Biochemist: This site mixes exposed backbone, aromatic rings and charges, so a binder must replace water around polar groups while covering greasy ones. The target is a right-handed beta helix domain-containing protein from Methanobrevibacter cuticularis, and the binder is an antibody Fv.

Target: MIKSKTNGIIGHGNQNLFSKNRVSGNRIYGIQSSGNKNIISKNIANKNKHHGIKINGDKNKVTGNFARLCRIHGMKIEGDHNTVTGNKLGKKLNKRICVYGYKNNIKKNKA

Starting design: VH: EVQLQESGPSLVKPSQTLSLTCSVTGVSILFYINNWIRKFPGNKFEYMGYINPEEEIFYNPSLKSRISFTRDTSKNQFYLKLNSVTTEDTATYYCAIQNLEIWGAGTTVTVSS VL: DVVMTQSPVSLPVSLGDQASISCRSSQSLVDSNGKNYNHWFLQKPGQSPKLLIYKVSNRDSGVPDRFSGSGSGTDFTFKISRVEAEDLGVYFCFQSLQLPITFGGGTKLEIK

Computed backbone of the complex, before any changes:
């Protein structure tokens, strides 16, 4: 994956897998995913100028990612029934994860 | 298990400031929308406003000059102040998170001389 | 503000009957993605409000499948297919598309 001046990875669609990518240092997002039932796992999305990982959609699984030192938030989740677990997001705690939507499972995310 | 609990005075005199606390366990308030709602006698609910995870605040325009929200994330609490209360502010006050997904049990506040 | 009009105000039923509650909004509740932001909750005496249905037809966790919602735009319906004693209380619709969030006046479900 090539670091870009805007976003690292932009995904549209459902049931995609984004795993083990290095998407750090991008101007906006490390990963931006739109759609349902996508899996975003074990990616390294540090030092992005906005969010490390941006999710728009339902029933996505976001596990085991690093999103440290991102300027705004490590992650922003907009949608329902997403699972966001086991991610490492950085030490400044008041902006690590933003969750908008119903029935999202946000557990075991660490600094 | 996520739990919300409101606390504060049950009786406040007119012209005083009502101060309420919402204590949250089971999740961090940092990640969710933090809301205040009240229910008047007669089953009439009124949305008072929020602080969201991006630290943006909305106040219902009907209350804007009298209301303020703050929070203490180290205590996992968020707060309501309503200035210059009148008997028309008598209600049960609730806190809730997200788009009213989980509510506290409410605390009844009477404004009376 | 979006006005939410709920009917009936009181709904006496026998156990086992179907119950149906109407909610109408003064403005469309559809966002640019076609999602409708009409929701339903129940409040039993002395208890916290409990979300039942979100975004028209999605049941919250633990809500029995005898509860359902339907509708779009400005007209929404909540139904209980077989009323049980634990279903008694006051049902409210609300919208979250536009701020402030606004609520229906409630429907008291009671045994006749």
């Amino acid at each position: 994956m090539i670091k870009s001046k805007t976003n690292g990875i932009i995904g549209h669609g459902n049931q995609n897998l984004f795993s083990k990518n290095r998407v750090s240092g991008n101007r906006i997002y490390g990963i931006q995913s739109s759609g349902n039932k996508n899996i975003i796992s074990k990616n390294i999305a540090n030092k992005n100028k906005h969010h490390g990982i941006k999710i728009n959609g339902d029933k996505n699984k976001v596990t085991g990612n690093f999103a440290r030192l991102c300027r705004i938030h490590g992650m922003k989740i907009e949608g329902d029934h997403n699972t966001v677990t086991g991610n490492k997001l950085g030490k400044k705690l008041n902006k690590r994860i933003c969750v908008y939507g119903y029935k999202n499972n946000i557990k075991k995310n660490k600094a | 298990e996520v739990q919300l609990q409101e606390s504060g005075p049950s009786l406040v005199k007119p012209s005083q400031t009502l101060s309420l606390t919402c204590s949250v366990t089971g999740v961090s308030i940092l990640f969710y929308i933090n809301n205040w709602i009240r229910k008047f006698p007669g089953n009439k609910f009124e949305y008072m406003g929020y602080i969201n995870p991006e630290e943006e605040i909305f106040y219902n325009p009907s209350l804007k000059s009298r209301i303020s929200f703050t929070r203490d994330t180290s205590k996992n609490q968020f707060y309501l102040k309503l200035n210059s209360v009148t008997t028309e502010d008598t209600a049960t006050y609730y806190c809730a998170i997200q788009n009213l997904e989980i509510w506290g049990a409410g605390t009844t506040v009477t404004v009376s001389s | 503000d979006v006005v939410m009009t709920q009917s009936p105000v009181s709904l006496p039923v026998s156990l086992g009957d179907q119950a149906s509650i109407s909610c109408r909004s003064s403005q469309s509740l559809v966002d640019s993605n076609g999602k409708n932001y009409n929701h339903w909750f129940l409040q039993k005496p002395g208890q916290s409000p409990k979300l039942l249905i979100y975004k028209v037809s999605n049941r919250d966790s633990g809500v029995p499948d005898r509860f359902s919602g339907s509708g779009s735009g400005t007209d929404f319906t909540f139904k209980i297919s077989r009323v049980e004693a634990e279903d008694l209380g006051v049902y409210f619709c609300f919208q979250s598309l536009q701020l402030p969030i606004t609520f229906g006046g409630g429907t008291k479900l009671e045994i006749k």

Structural biologist: Every structure and binding effect we discuss is computed, not measured. Numbering is sequential along each chain, with no antibody scheme.

Biochemist: Should I expect heavy-chain Leu30 to Asn with Ile33 to Leu to boost binding?

Structural biologist: No, expect a large decline. In the starting design, these CDR-H1 residues lie against target Leu93 and Tyr100 respectively. The mutant has no reliable pose, and either edit could be responsible.

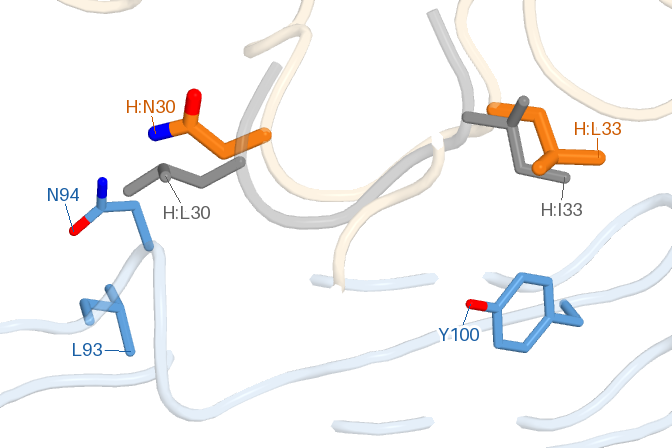
Heavy-chain Leu30 to Asn and Ile33 to Leu near target Leu93 and Tyr100, with old side chains gray, new ones orange and target residues blue. Dashes in these pictures mark polar contacts in a single prediction; some don't hold up in repeat predictions, and the text doesn't count them.

Biochemist: With heavy-chain Tyr32 to Leu, would the complex be more or less stable?

Structural biologist: Much less stable, by prediction. This CDR-H1 tyrosine only grazes target Ile106, so its contacts don't explain why the leucine mutant cannot be placed confidently.

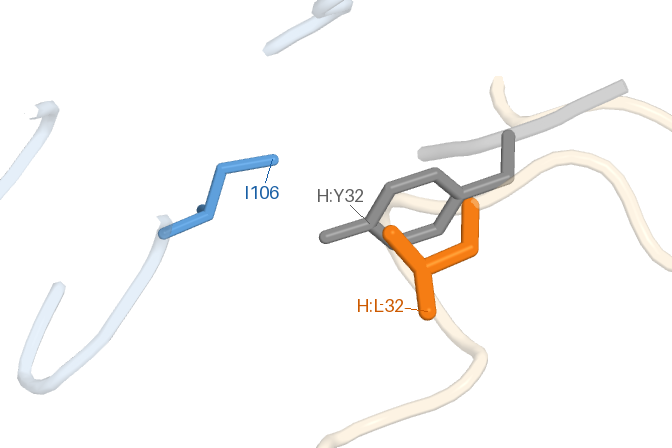
Heavy-chain Tyr32 to Leu beside target Ile106.

Biochemist: Does heavy-chain Ile33 to Val weaken the hold?

Structural biologist: No, the modelled hold is about the same. Valine still rests on target Tyr100, suggesting that isoleucine's extra carbon is dispensable. The working design keeps isoleucine.

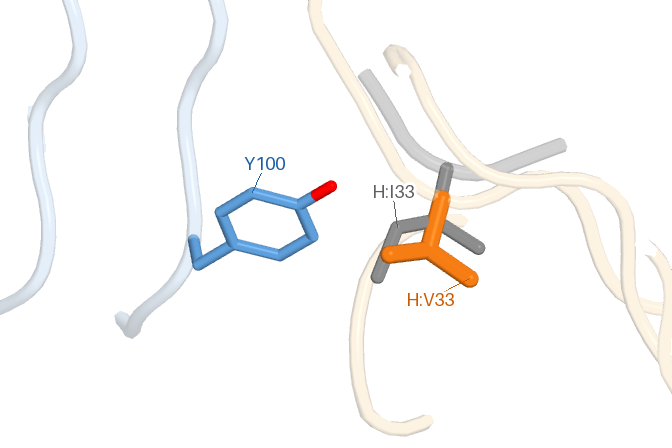
Heavy-chain Ile33 to Val beside target Tyr100.

Biochemist: Say what heavy-chain Tyr32 to Val with light-chain His39 to Val does to the interaction.

Structural biologist: The predicted interaction tightens greatly, and this becomes the working design. Heavy-chain Val32 brushes target Val99 and Ile106, while light-chain Val39, in CDR-L1, skims the target Tyr102 that histidine leaned on. Heavy-chain Val27 gains packing against target Ile106, though heavy-chain Gln98 loses its hydrogen bond to the target's Gly101 backbone. Smaller side chains may let the loops settle differently, but neither edit can be credited alone.

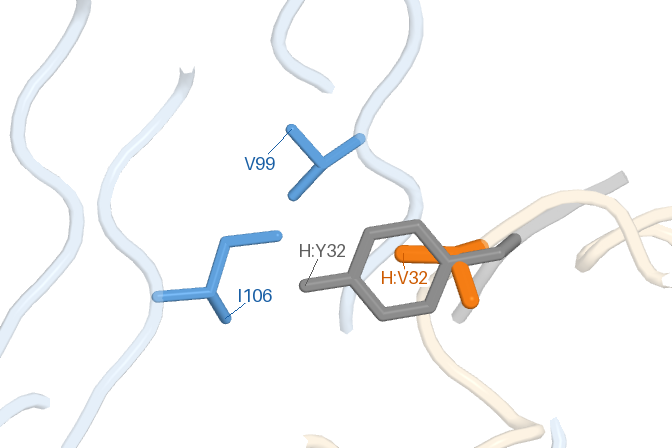
Heavy-chain Tyr32 to Val near target Val99 and Ile106.

Biochemist: Is light-chain Ser61 to Leu a downgrade from that?

Structural biologist: No, it is predicted to be a lateral move, and we leave it out. This CDR-L2 serine hardly reaches target Lys103, and leucine finds no lasting partner.

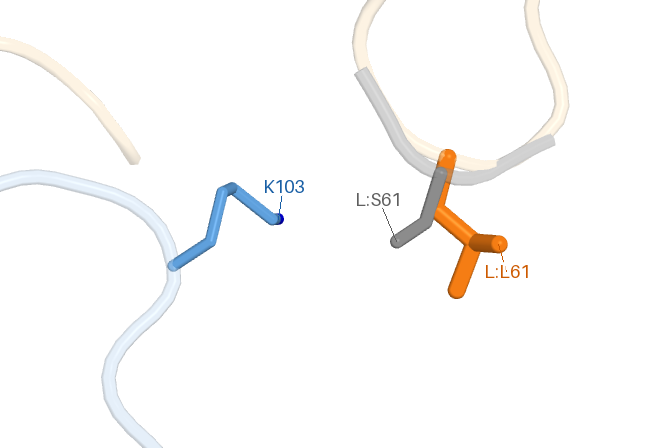
Light-chain Ser61 to Leu near target Lys103.

Biochemist: Will the target be bound less tightly after heavy-chain Pro53 to Gly?

Structural biologist: Yes, less tightly in the prediction. The CDR-H2 proline sits against target Cys98 and Tyr100, which glycine scarcely reaches. Heavy-chain Glu54 gains contacts with target His73 and Cys98, and light-chain Lys35 pairs with target Asp58, but these apparently cannot replace the ring's packing or stiffness.

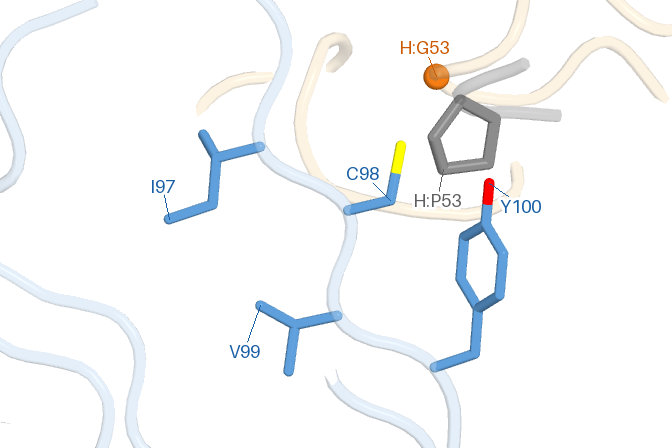
Heavy-chain Pro53 to Gly beside target Cys98 and Tyr100.

Biochemist: Should heavy-chain Glu101 to Ala with light-chain Ser61 to Asp improve binding?

Structural biologist: No, expect a decline. The CDR-H3 glutamate contacts target Tyr102 and holds target Lys103 through packing, a salt bridge and a backbone hydrogen bond. Alanine keeps only the lysine packing, while the new aspartate hydrogen-bonds to target His81. Heavy-chain Gln98 switches backbone partners, and heavy-chain Asn99 loses its hydrogen bond to target Tyr102. That rearrangement may be the cost, whichever edit causes it.

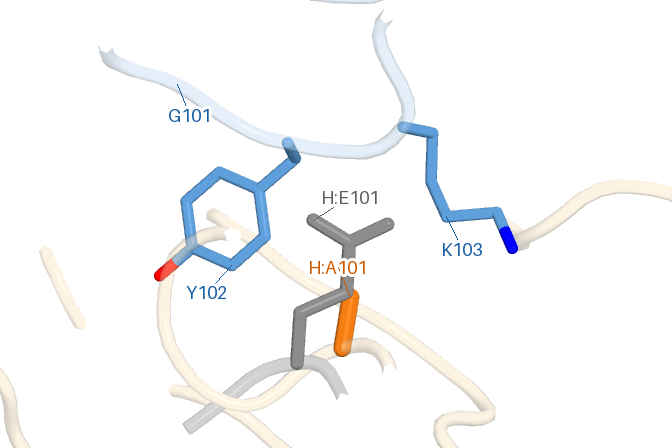
Heavy-chain Glu101 to Ala beside target Tyr102 and Lys103.

Biochemist: If heavy-chain Pro53 to Tyr went in, would the complex gain or lose stability?

Structural biologist: It is predicted to lose a great deal. No dependable pose emerges, perhaps because tyrosine is too bulky for proline's place against target Cys98 and Tyr100.

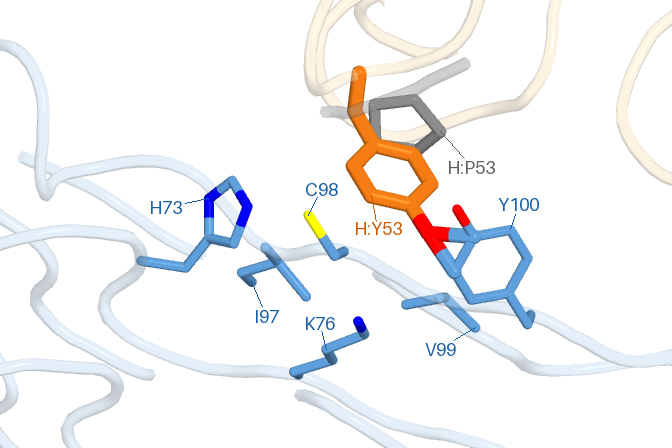
Heavy-chain Pro53 to Tyr near target Cys98 and Tyr100.

Biochemist: Does heavy-chain Pro53 to Ser reduce the hold?

Structural biologist: Yes, the computed hold falls sharply. Serine keeps target Cys98 but loses Tyr100. Hydrogen bonds from the heavy-chain Phe31 and Asn99 backbones to target Val99 and Tyr102 also vanish. Being small is evidently insufficient, so proline's shape probably matters.

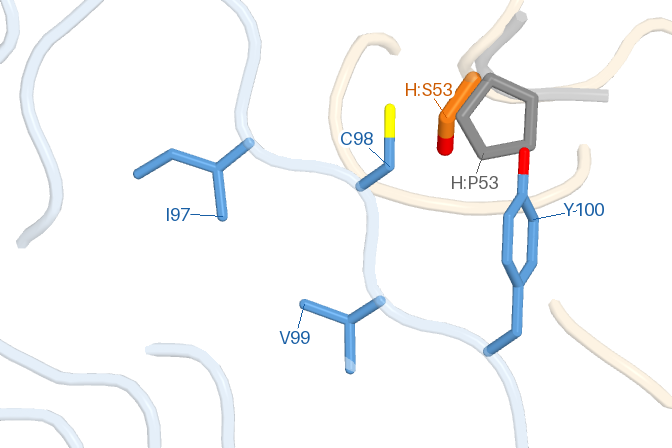
Heavy-chain Pro53 to Ser beside target Cys98 and Tyr100.

Biochemist: What does heavy-chain Asn99 to Val with Glu101 to Trp do to the interaction?

Structural biologist: It loosens greatly in the prediction, leaving no trustworthy pose. Both original CDR-H3 residues lie against target Tyr102 and make hydrogen bonds, and the glutamate pairs with target Lys103. Two hydrophobic replacements may suit this partly polar patch poorly.

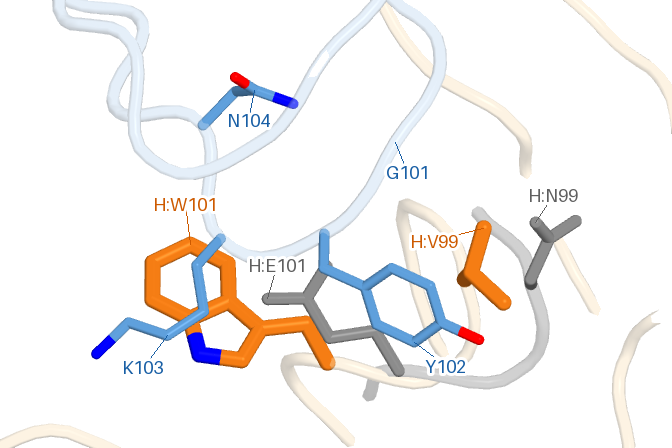
Heavy-chain Asn99 to Val and Glu101 to Trp near target Tyr102 and Lys103.

Biochemist: Should light-chain Tyr54 to Ala be considered a downgrade?

Structural biologist: Yes, a large predicted downgrade. This framework tyrosine covers target Tyr102 and Lys103 and hydrogen-bonds to target His81. A methyl group presumably cannot replace that surface, and the pose becomes uncertain.

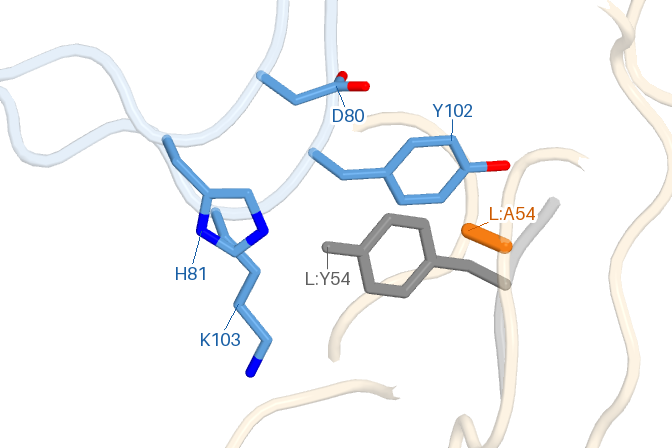
Light-chain Tyr54 to Ala near target His81, Tyr102 and Lys103.

Biochemist: Will binding be less tight after light-chain Asp60 to Gly?

Structural biologist: No, it is predicted to be tighter, so the edit joins the working design. The CDR-L2 aspartate packs and forms a salt bridge with target Lys103, whereas glycine just grazes it. The light-chain Arg59 backbone now hydrogen-bonds to that lysine. Heavy-chain Glu101 loses its packing and salt bridge there, and light-chain Tyr54 its bond to target His81. Glycine's flexibility may allow the new backbone contact, and exposed salt bridges often contribute little.

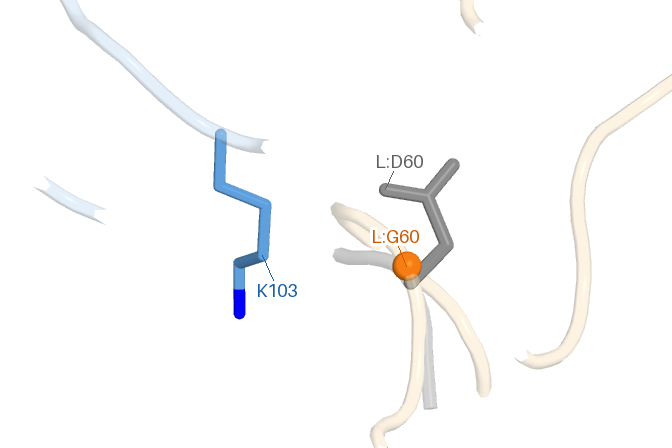
Light-chain Asp60 to Gly beside target Lys103.

Biochemist: Should I expect a boost from light-chain Val39 to Ile with Tyr54 to Pro?

Structural biologist: No, expect a steep decline, with no convincing pose. The valine only brushes target Tyr102, while the tyrosine covers both it and target Lys103. Losing that ring is the likelier cause, though the edits are not separated.

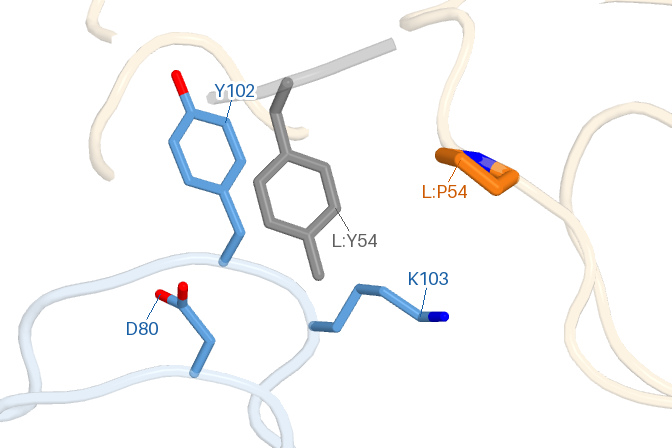
Light-chain Tyr54 to Pro near target Tyr102 and Lys103, with the mutant laid onto the earlier design's pose.

Biochemist: Would heavy-chain Pro53 to Asn with light-chain Arg59 to Ser make the complex more or less stable?

Structural biologist: Far less stable, as modelled. The serine preserves arginine's backbone hydrogen bond to target Lys103. The asparagine touches target Cys98 but loses Tyr100, echoing serine in that heavy-chain position, so I suspect the missing proline.

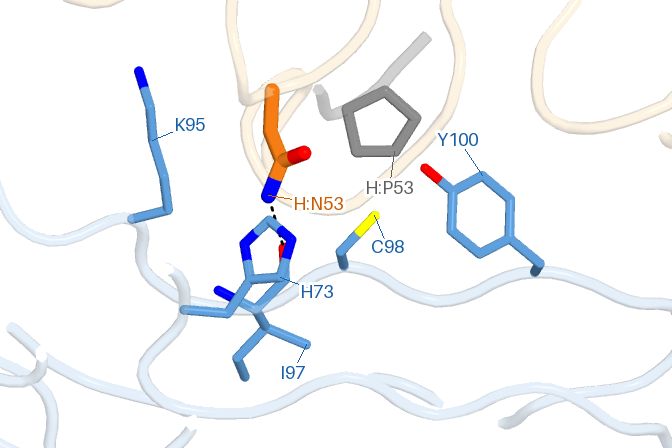
Heavy-chain Pro53 to Asn near target Cys98 and Tyr100.

Biochemist: Does heavy-chain Val27 to Ile with light-chain Tyr54 to Glu weaken the hold?

Structural biologist: Yes, the predicted hold is much weaker, and the pose is unresolved. The CDR-H1 valine rests on target Ile106. Glutamate could in principle pair with target Lys103, but offers no ring for Tyr102. That fits the other tyrosine replacements, although isoleucine may contribute.

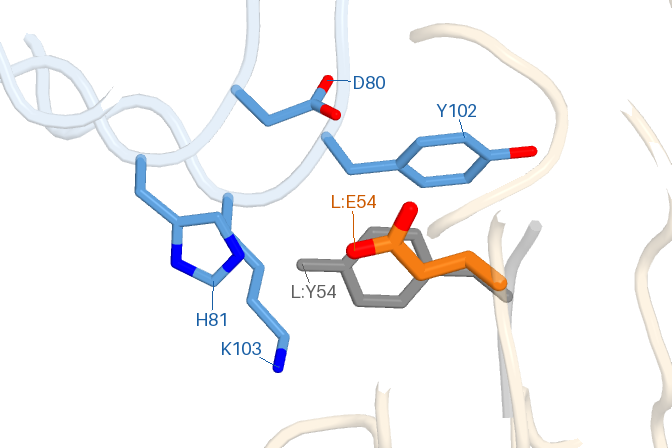
Light-chain Tyr54 to Glu near target Tyr102 and Lys103.

Biochemist: Say what light-chain Lys55 to Arg with Phe94 to Trp does to the interaction.

Structural biologist: The computed interaction loosens greatly. In CDR-L2, arginine keeps lysine's salt bridge to target Asp80 and adds packing on target Tyr102. In CDR-L3, tryptophan loses phenylalanine's faint touch on that tyrosine. The heavy chain gains hydrogen bonds, but its Phe31, Glu54 and Glu55 lose links to target Ala111, Tyr100 and Arg96 respectively. The added bulk may shift the whole fit.

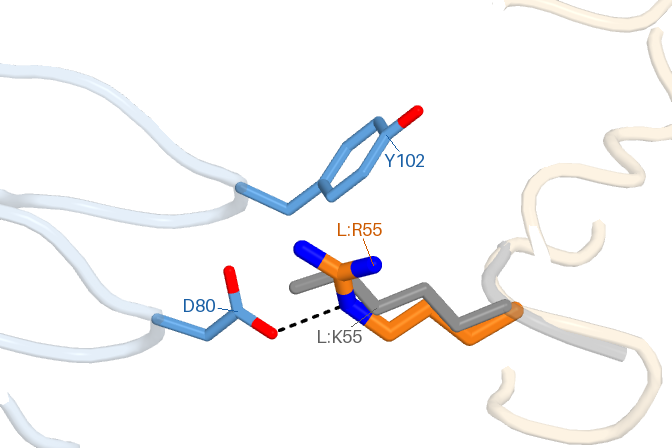
Light-chain Lys55 to Arg near target Asp80 and Tyr102.

Biochemist: Which design comes out best overall?

Structural biologist: The one carrying heavy-chain Tyr32 to Val, light-chain His39 to Val and light-chain Asp60 to Gly. It is predicted to bind far better than the start, with moderate confidence in its interface.

Final design: VH: EVQLQESGPSLVKPSQTLSLTCSVTGVSILFVINNWIRKFPGNKFEYMGYINPEEEIFYNPSLKSRISFTRDTSKNQFYLKLNSVTTEDTATYYCAIQNLEIWGAGTTVTVSS VL: DVVMTQSPVSLPVSLGDQASISCRSSQSLVDSNGKNYNVWFLQKPGQSPKLLIYKVSNRGSGVPDRFSGSGSGTDFTFKISRVEAEDLGVYFCFQSLQLPITFGGGTKLEIK

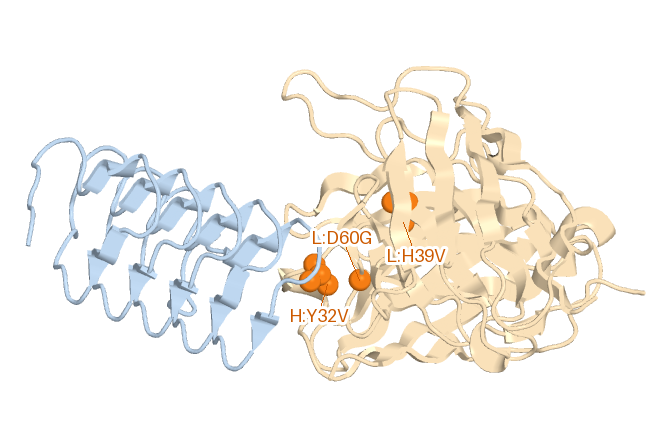
The final complex, with the target pale blue, the binder pale orange and side chains that differ from the start as orange spheres.

Biochemist: So what does this target want from a binder?

Structural biologist: The predictions favor compact nonpolar side chains against its strands: heavy-chain Pro53 on target Cys98 and Tyr100, isoleucine or valine at heavy-chain 33 on Tyr100, and heavy-chain Val27 on target Ile106. Heavy-chain Phe31 and Gln98 hydrogen-bond to the target's Val99 backbone.

Around target Tyr102 and Lys103, they favor aromatic light-chain Tyr54, polar heavy-chain Asn99 and Glu101, and glycine at light-chain 60, with the valines at heavy-chain 32 and light-chain 39 taken together. Salt bridges join heavy-chain Glu54 and Glu55 and light-chain Lys55 to target Lys76, Arg96 and Asp80 respectively.

They argue against replacing heavy-chain Pro53 or light-chain Tyr54, putting leucine at heavy-chain 32, making both polar CDR-H3 positions 99 and 101 hydrophobic, or enlarging light-chain 55 and 94 together.